Antibody substitutions against an Alcanivorax sensor protein

The target is a two-component hybrid sensor and regulator from Alcanivorax, possibly a single domain of it. Its site is mostly helical and mixes hydrophobic side chains with polar and charged ones.

Target sequence: MQDGSLLDAELVSELQEIMGQNFQMLVESFRRDGEQRLAAMEKALKAEDKEALRRQAHSLKGSSSNLGAVRVVDVCVALELAVSNRELANVPVLLECLKQQFRQACTALQACLA

Starting antibody Fv: VH: QVQLQESGPGLVKPSETLSLTCTVSGFSVSSAELHWVRQAPGKGLEWLGVIGRYGVTDYNTPFTSRLTISVDTSKNQFSLKLSSVTAADTAVYYCARGVIFALDHWGQGTLVTVSS VL: EIVLTQSPDFQSVTPKEKVTITCRASQSVSNGFHWYQQKPDQSPKLLIKHASELESGIPSRFSGSGSGTDFTLTINSLEAEDAATYYCQQGAFNIITFGQGTKLEIK

This is the structural model for those sequences.
């Protein structure tokens, strides 16, 4: 995925057309939902609750795919795999990467607002 | 016109796998958000899961271990498999199209009975 | 998990009356909130999307309002064809949940 390809531009364009005035609210709802899930993942990591962490990553993957936040999807996939494969040493680094990619996706979605 | 139609066996034995197919027309499954919802006789609506544009699935919590939703783009169909069924899985099963989870088109529904 | 509780469960109503159905969420929800109508032996039909936006082809006597945890479906001047079960729904990016339903009958 290229650095400038934070979003699936075709999907975002379709969402803007379909959602009209509701697109701005959709973007804000995505931001709030994702922030809550990232906080839950940090809590799960501290509690060593691997399944809770995987479930949150899976859910963020779903919402991110619906918004075309393709880099967030990629990191969620990597994080889910790390948990499933018991490669837990990688999880803290992947979670920090996920936070960074999520912030960048939200900024890019905000820039799509007229 | 957007249309969805469920198909599959109306009777499934306990412990077996319930398998349904939704055939769509008026849009491509490859560019759609596709849901399964069920309704036990005399009961309310229960969402089962979704498959999105990138093949990303999300399943309602009680079904995560038993449910698989998949897409066949060559037939313009998507399907549901629910393993290890019991009488509690007797319901009318609906397929539906969504736009960010607003389910704007529904199939006619198909009754599946789980019985010996 | 977000639980949606509708009120009332059942209501017998007279044509031309105003009917109000409420839906309460167990925690605050986004604008991913929708209303469906289901007539006997039929599939559900989307009435209101995003809390207050009327779906194309739905009569203007239907309206929706609310935010956060409290949402309302209103039928202004009920018609006989409005006898149905009504469901609220939440879920923009997460697990969809439906309310338990509100059945309206015509006296």
């Amino acid at each position: 995925m290229q650095d400038g390809s934070l979003l699936d531009a075709e999907l975002v364009s379709e969402l803007q057309e379909i959602m009209g005035q509701n697109f701005q609210m959709l973007v804000e709802s995505f931001r709030r939902d994702g922030e809550q899930r990232l906080a839950a993942m940090e809590k799960a990591l501290k509690a060593e609750d691997k399944e809770a962490l995987r479930r949150q990553a899976h859910s963020l993957k779903g919402s991110s795919s619906n918004l075309g936040a393709v880099r967030v999807v990629d990191v969620c996939v990597a994080l889910e795999l790390a948990v499933s494969n018991r490669e837990l040493a990688n999880v803290p680094v992947l979670l920090e990467c996920l936070k960074q990619q999520f912030r960048q996706a939200c900024t890019a979605l905000q820039a799509c607002l007229a | 016109q957007v249309q969805l139609q469920e198909s599959g066996p109306g009777l499934v034995k306990p412990s077996e796998t319930l398998s349904l197919t939704c055939t769509v027309s008026g849009f491509s499954v490859s560019s759609a958000e596709l849901h399964w919802v069920r309704q036990a006789p005399g009961k309310g609506l229960e969402w089962l899961g979704v498959i999105g544009r990138y093949g990303v699935t999300d399943y309602n919590t009680p079904f995560t271990s038993r449910l698989t939703i998949s897409v066949d783009t060559s037939k313009n169909q998507f399907s549901l498999k629910l393993s290890s069924v019991t009488a509690a899985d007797t319901a009318v099963y609906y397929c539906a199209r969504g736009v960010i989870f607003a389910l704007d088109h529904w199939g006619q529904g198909t009754l599946v009975t789980v019985s010996s | 998990e977000i639980v949606l509780t509708q009120s009332p469960d059942f209501q017998s109503v007279t044509p031309k009356e105003k009917v109000t159905i409420t839906c309460r969420a167990s925690q605050s929800v986004s604008n991913g909130f929708h209303w469906y109508q289901q007539k006997p032996d039929q599939s559900p039909k989307l009435l209101i999307k995003h809390a207050s936006e009327l779906e194309s082809g739905i009569p203007s006597r239907f309206s929706g309002s609310g935010s956060g945890t409290d949402f309302t479906l209103t039928i202004n001047s009920l018609e006989a064809e409005d006898a149905a079960t009504y469901y609220c729904q939440q879920g923009a990016f997460n697990i969809i949940t439906f309310g338990q339903g509100t059945k309206l009958e015509i006296k």

Numbering runs sequentially along each chain. Antibody residues are marked heavy or light, and unmarked residues belong to the target. All structures and outcomes here are a model's predictions, untested by experiment.

Round 1. Heavy Y54->F in CDR-H2 and light S30->R in CDR-L1 together make the starting design less likely to bind, by the model. The tyrosine hydrogen-bonds to D8 and rests against D8, L11 and S65, while the serine only grazes S29. Phenylalanine lacks tyrosine's hydroxyl, but the variant cannot be placed reliably, and neither substitution can be singled out. Both are dropped.

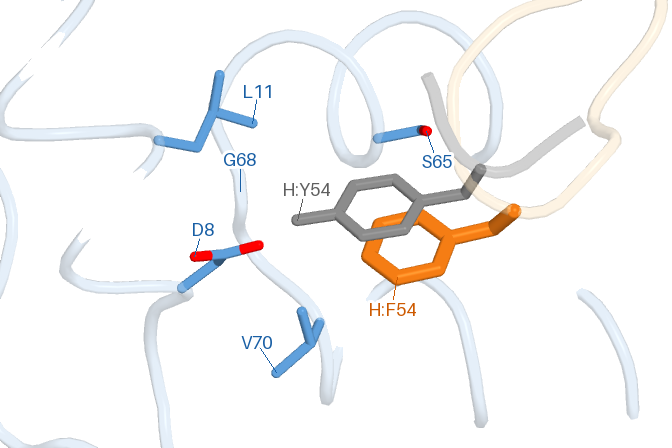
Heavy Y54->F, with the old side chain gray, the new one orange, and target D8, L11, S65, G68 and V70 blue. Each close-up shows one of several predicted models, with close polar atoms joined by dashes; the text goes by what most predictions agree on, which may be fewer bonds.

Round 2. With heavy S31->R in CDR-H1, the model finds binding more likely. Serine has no lasting target contact, whereas the long, positive arginine forms a salt bridge with E10. That pairing plausibly helps, even though heavy Y54 loses its packing against L11. This becomes the best design so far.

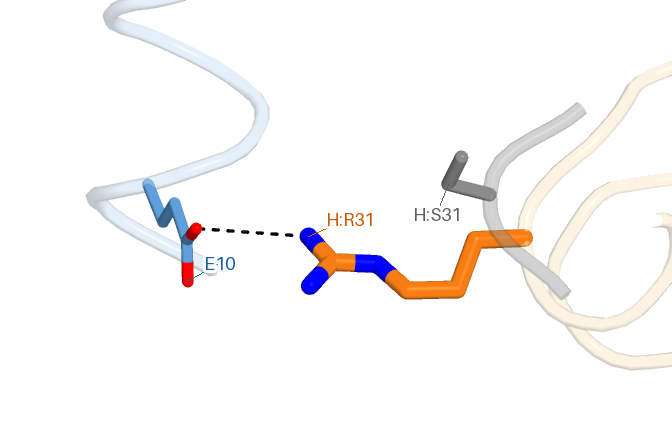
Heavy S31->R beside target E10.

Round 3. Heavy R31->S combined with heavy I100->F in CDR-H3 is predicted to be far less likely to bind. The pair removes both the arginine that reaches E10 and the isoleucine nestled against L15, L26 and N66. No trustworthy structure emerges to show what the replacements do, and neither is kept.

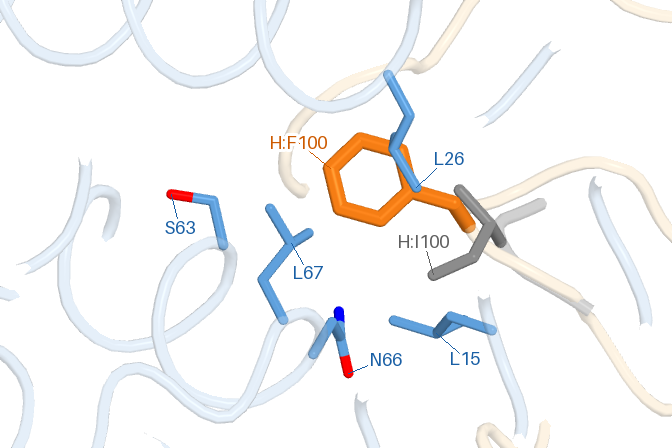
Heavy I100->F among target L15, L26, S63, N66 and L67.

Round 4. Light S30->T leaves the modelled likelihood of binding about the same. Threonine turns a glancing contact with S29 into a backbone hydrogen bond, but neighbouring light N31 loses its packing against M25. The gain and loss may cancel, and serine stays.

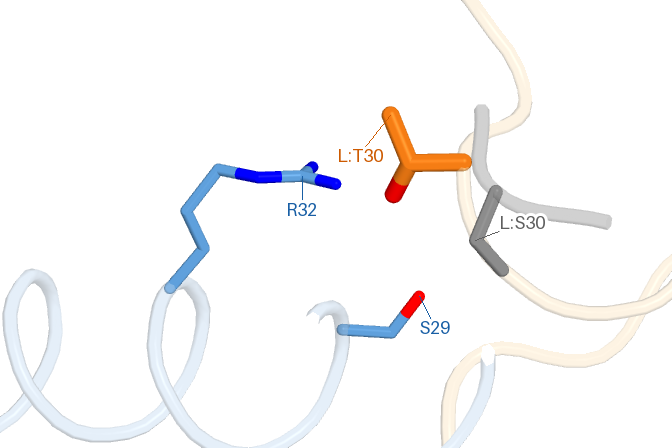
Light S30->T near target S29 and R32.

Round 5. After heavy R31->K, the design is about as likely to bind, by the model. Lysine forms the same salt bridge with E10, suggesting that either long, positive side chain can serve here. Arginine is retained.

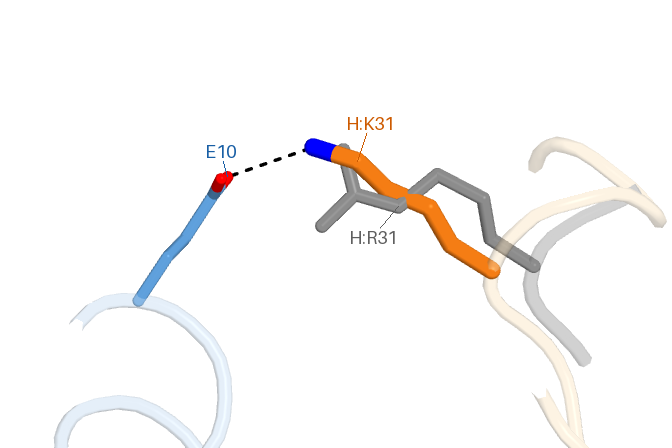
Heavy R31->K beside target E10.

Round 6. Heavy R31->S with heavy F101->H in CDR-H3 makes little difference to predicted binding. The E10 salt bridge disappears, as does the packing of light N31 against M25, and histidine merely brushes N66, as phenylalanine does. Meanwhile, heavy R53 gains a salt bridge with D8 and heavy V56 settles against S65. These gains may compensate, so the E10 bridge appears dispensable in this combination. Neither substitution is adopted.

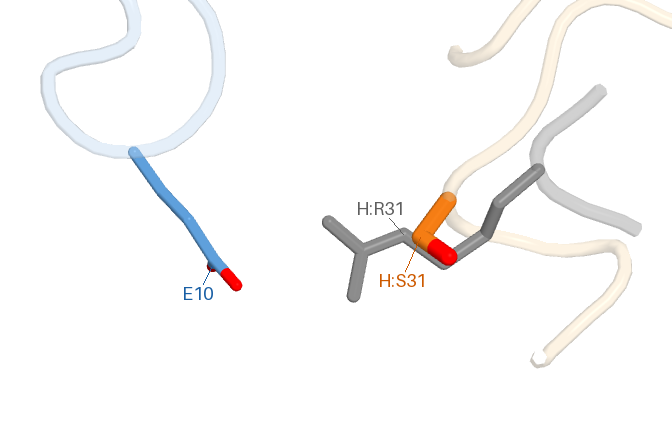
Heavy R31->S shown with target E10.

Round 7. Light H50->L in CDR-L2 makes binding less likely, by the model. Both side chains lie against M19 and N22, and heavy Y54 even gains packing against D8, so the contacts do not explain the decline. Histidine stays.

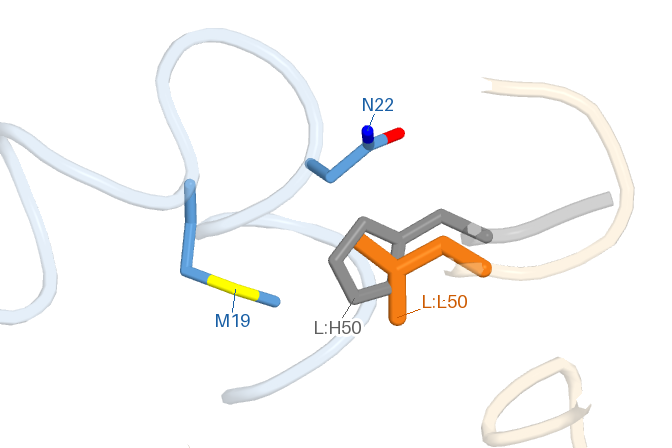
Light H50->L beside target M19 and N22.

Round 8. Heavy R53->Y in CDR-H2 gives a design the model considers more likely to bind. Tyrosine gives up arginine's salt bridge with E14 but still covers L11, and heavy V56 gains contact with S65. A ring of this size may suit the hydrophobic leucine better than a flexible, charged chain. The best design so far now carries heavy R31 and heavy Y53.

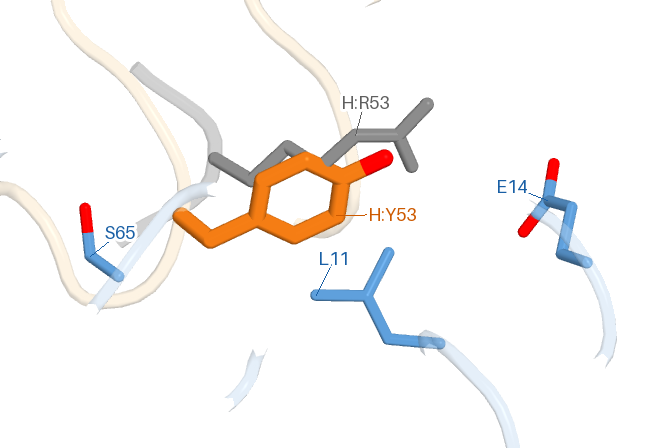
Heavy R53->Y with target L11, E14 and S65.

Round 9. Light H50->L, tried on this updated design, again lowers the predicted likelihood of binding. Leucine keeps the contacts with M19 and N22 and adds M25, while light E53 gains packing against N22. The extra contact does not account for the result, though polar histidine may be a better neighbour for the N22 amide. The substitution is discarded.

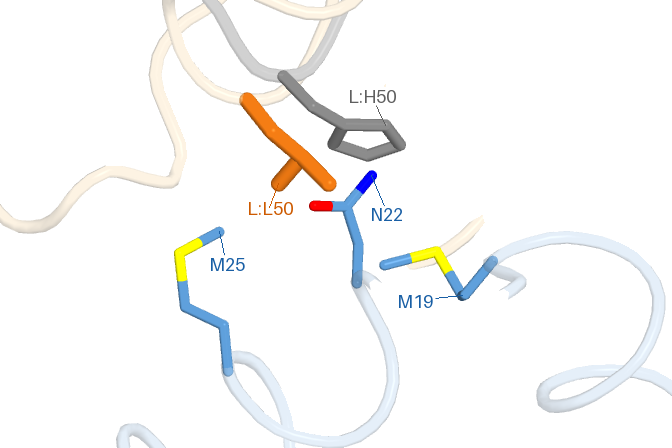
Light H50->L with target M19, N22 and M25.

Round 10. With light E53->L in CDR-L2, the design is less likely to bind, by the model. Glutamate hydrogen-bonds to N22, whereas leucine's hydrocarbon side chain can only lean on it. Losing that polar partnership is the probable cost, and glutamate remains.

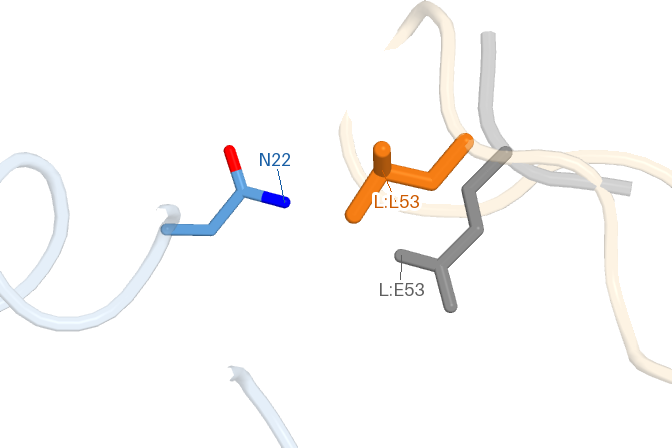
Light E53->L beside target N22.

Round 11. Heavy Y54->H reduces the modelled chance of binding. Tyrosine hydrogen-bonds to D8 and lies against S65 and V70. Histidine keeps the D8 bond and V70 contact, adds packing against D8, and trades packing against S65 for a hydrogen bond. The larger tyrosine ring may fit this surface better, and it is kept.

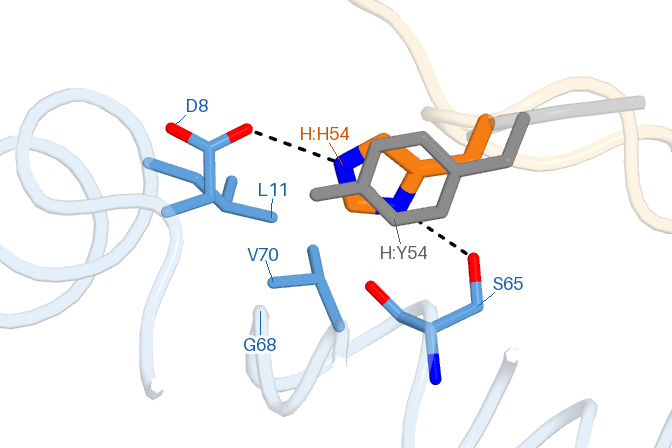
Heavy Y54->H with target D8, L11, S65, G68 and V70.

Round 12. On its own, heavy I100->F is less likely to bind, by the model. Phenylalanine retains the contacts with L15, L26 and N66 and also reaches L67. Lost contacts are therefore no explanation, but the rigid ring may fit this largely hydrophobic patch less comfortably. Isoleucine stays.

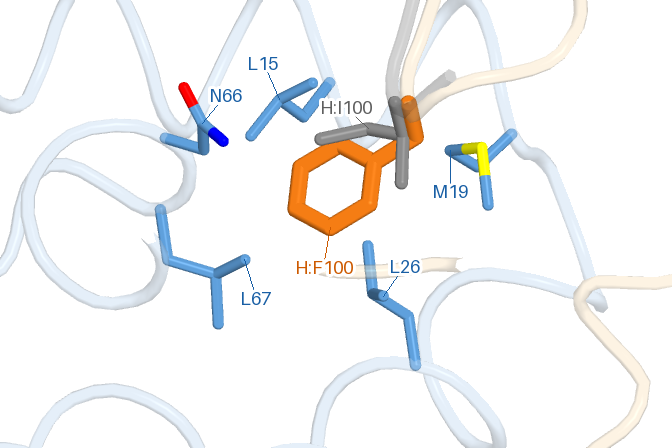
Heavy I100->F among target L15, M19, L26, N66 and L67.

Round 13. Heavy I100->T also makes predicted binding less likely. The smaller, more polar threonine touches M19 and L26 but lets go of L15 and N66. Together with round 12, this suggests that both shape and hydrophobicity matter here, and isoleucine is retained.

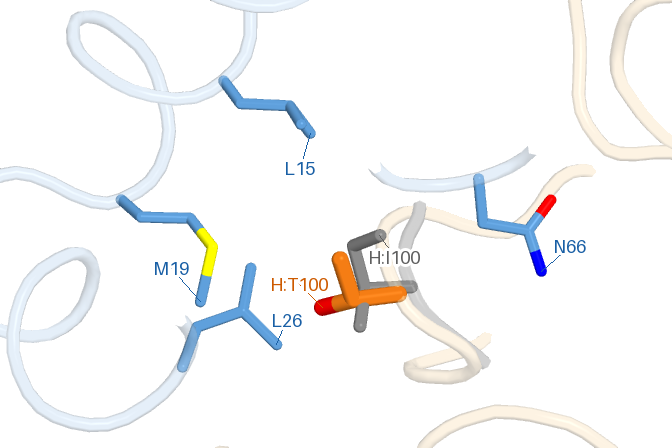
Heavy I100->T among target L15, M19, L26 and N66.

Round 14. Pairing heavy Y54->H with light A92->D in CDR-L3 leaves the design less likely to bind, by the model. Histidine hydrogen-bonds to S65 but loses tyrosine's D8 bond and packing. Aspartate skims S29, whereas alanine skims N66. Elsewhere, heavy Y53 gains a backbone hydrogen bond to S65, and light N94 loses its bond to R37. Histidine alone is unfavorable in round 11, but aspartate's share is unknown. Both are dropped.

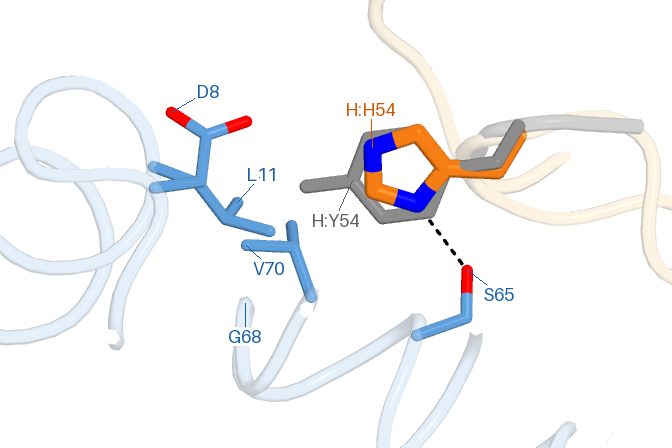
Heavy Y54->H near target D8, L11, S65, G68 and V70.

Round 15. For heavy Y53->W, the model rates binding as less likely. Tryptophan keeps the L11 contact and extends onto E14. Its bulkier ring system may sit awkwardly beside the charged glutamate, although the contacts alone do not establish this. Tyrosine remains.

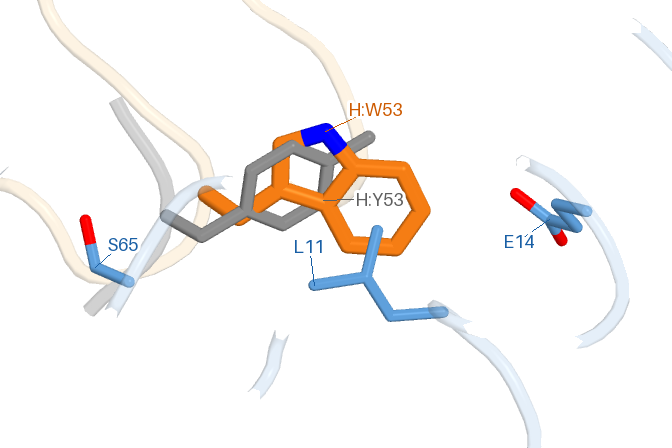
Heavy Y53->W with target L11, E14 and S65.

Round 16. Light S30->D together with light F93->D in CDR-L3 makes the design more likely to bind, by the model. Light D30 hydrogen-bonds to S29, which serine hardly reaches. Light D93 gives up phenylalanine's broad contact with L26, S29, F30, D33, S63 and L67 for a salt bridge with R37. Light N94 shifts its hydrogen bond from R37 to N66, and heavy I100 adds contact with M19. The new interactions may outweigh the lost packing, though neither substitution can be credited alone. Both are kept.

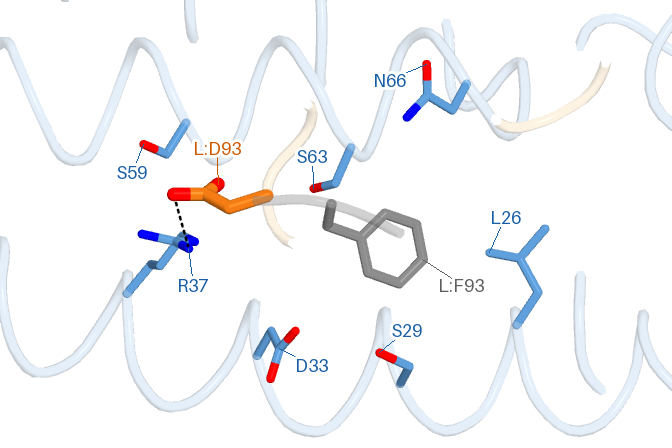
Light F93->D with target residues including L26, S29, D33, R37 and S63.

The best design overall carries heavy S31->R, heavy R53->Y, light S30->D and light F93->D. By the model, it is far more likely to bind than the starting design, and its interface is predicted with confidence.

Final sequence: VH: QVQLQESGPGLVKPSETLSLTCTVSGFSVSRAELHWVRQAPGKGLEWLGVIGYYGVTDYNTPFTSRLTISVDTSKNQFSLKLSSVTAADTAVYYCARGVIFALDHWGQGTLVTVSS VL: EIVLTQSPDFQSVTPKEKVTITCRASQSVDNGFHWYQQKPDQSPKLLIKHASELESGIPSRFSGSGSGTDFTLTINSLEAEDAATYYCQQGADNIITFGQGTKLEIK

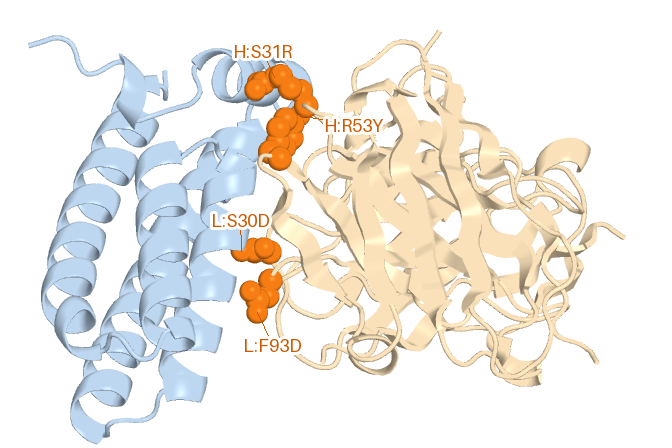
The whole final complex, with the target pale blue, the antibody pale orange, and side chains that differ from the start as orange spheres.

The predictions favor a hydrophobic core of well-matched shapes. Branched, aliphatic heavy I100 sits against L15, M19, L26 and N66, with heavy V99 alongside on I18. Tyrosine is preferred at heavy 53, covering L11, and at heavy 54, bonding to D8 while resting on S65 and V70.

Around this core, they favor complementary charges and hydrogen bonds. Arginine or lysine suits heavy 31, which faces acidic residues: E10 in earlier designs and D8 in the final one. Light H50 and light E53 supply polar neighbours for N22, and aspartates at light 30 and light 93, tested only as a pair, engage S29 and R37.

The predictions argue against leucine at light 50 or light 53, histidine at heavy 54, tryptophan at heavy 53, and phenylalanine or threonine at heavy 100. Several of these add contacts yet lower the predicted likelihood of binding, so a side chain's fit and polarity appear to matter more than how many residues it touches.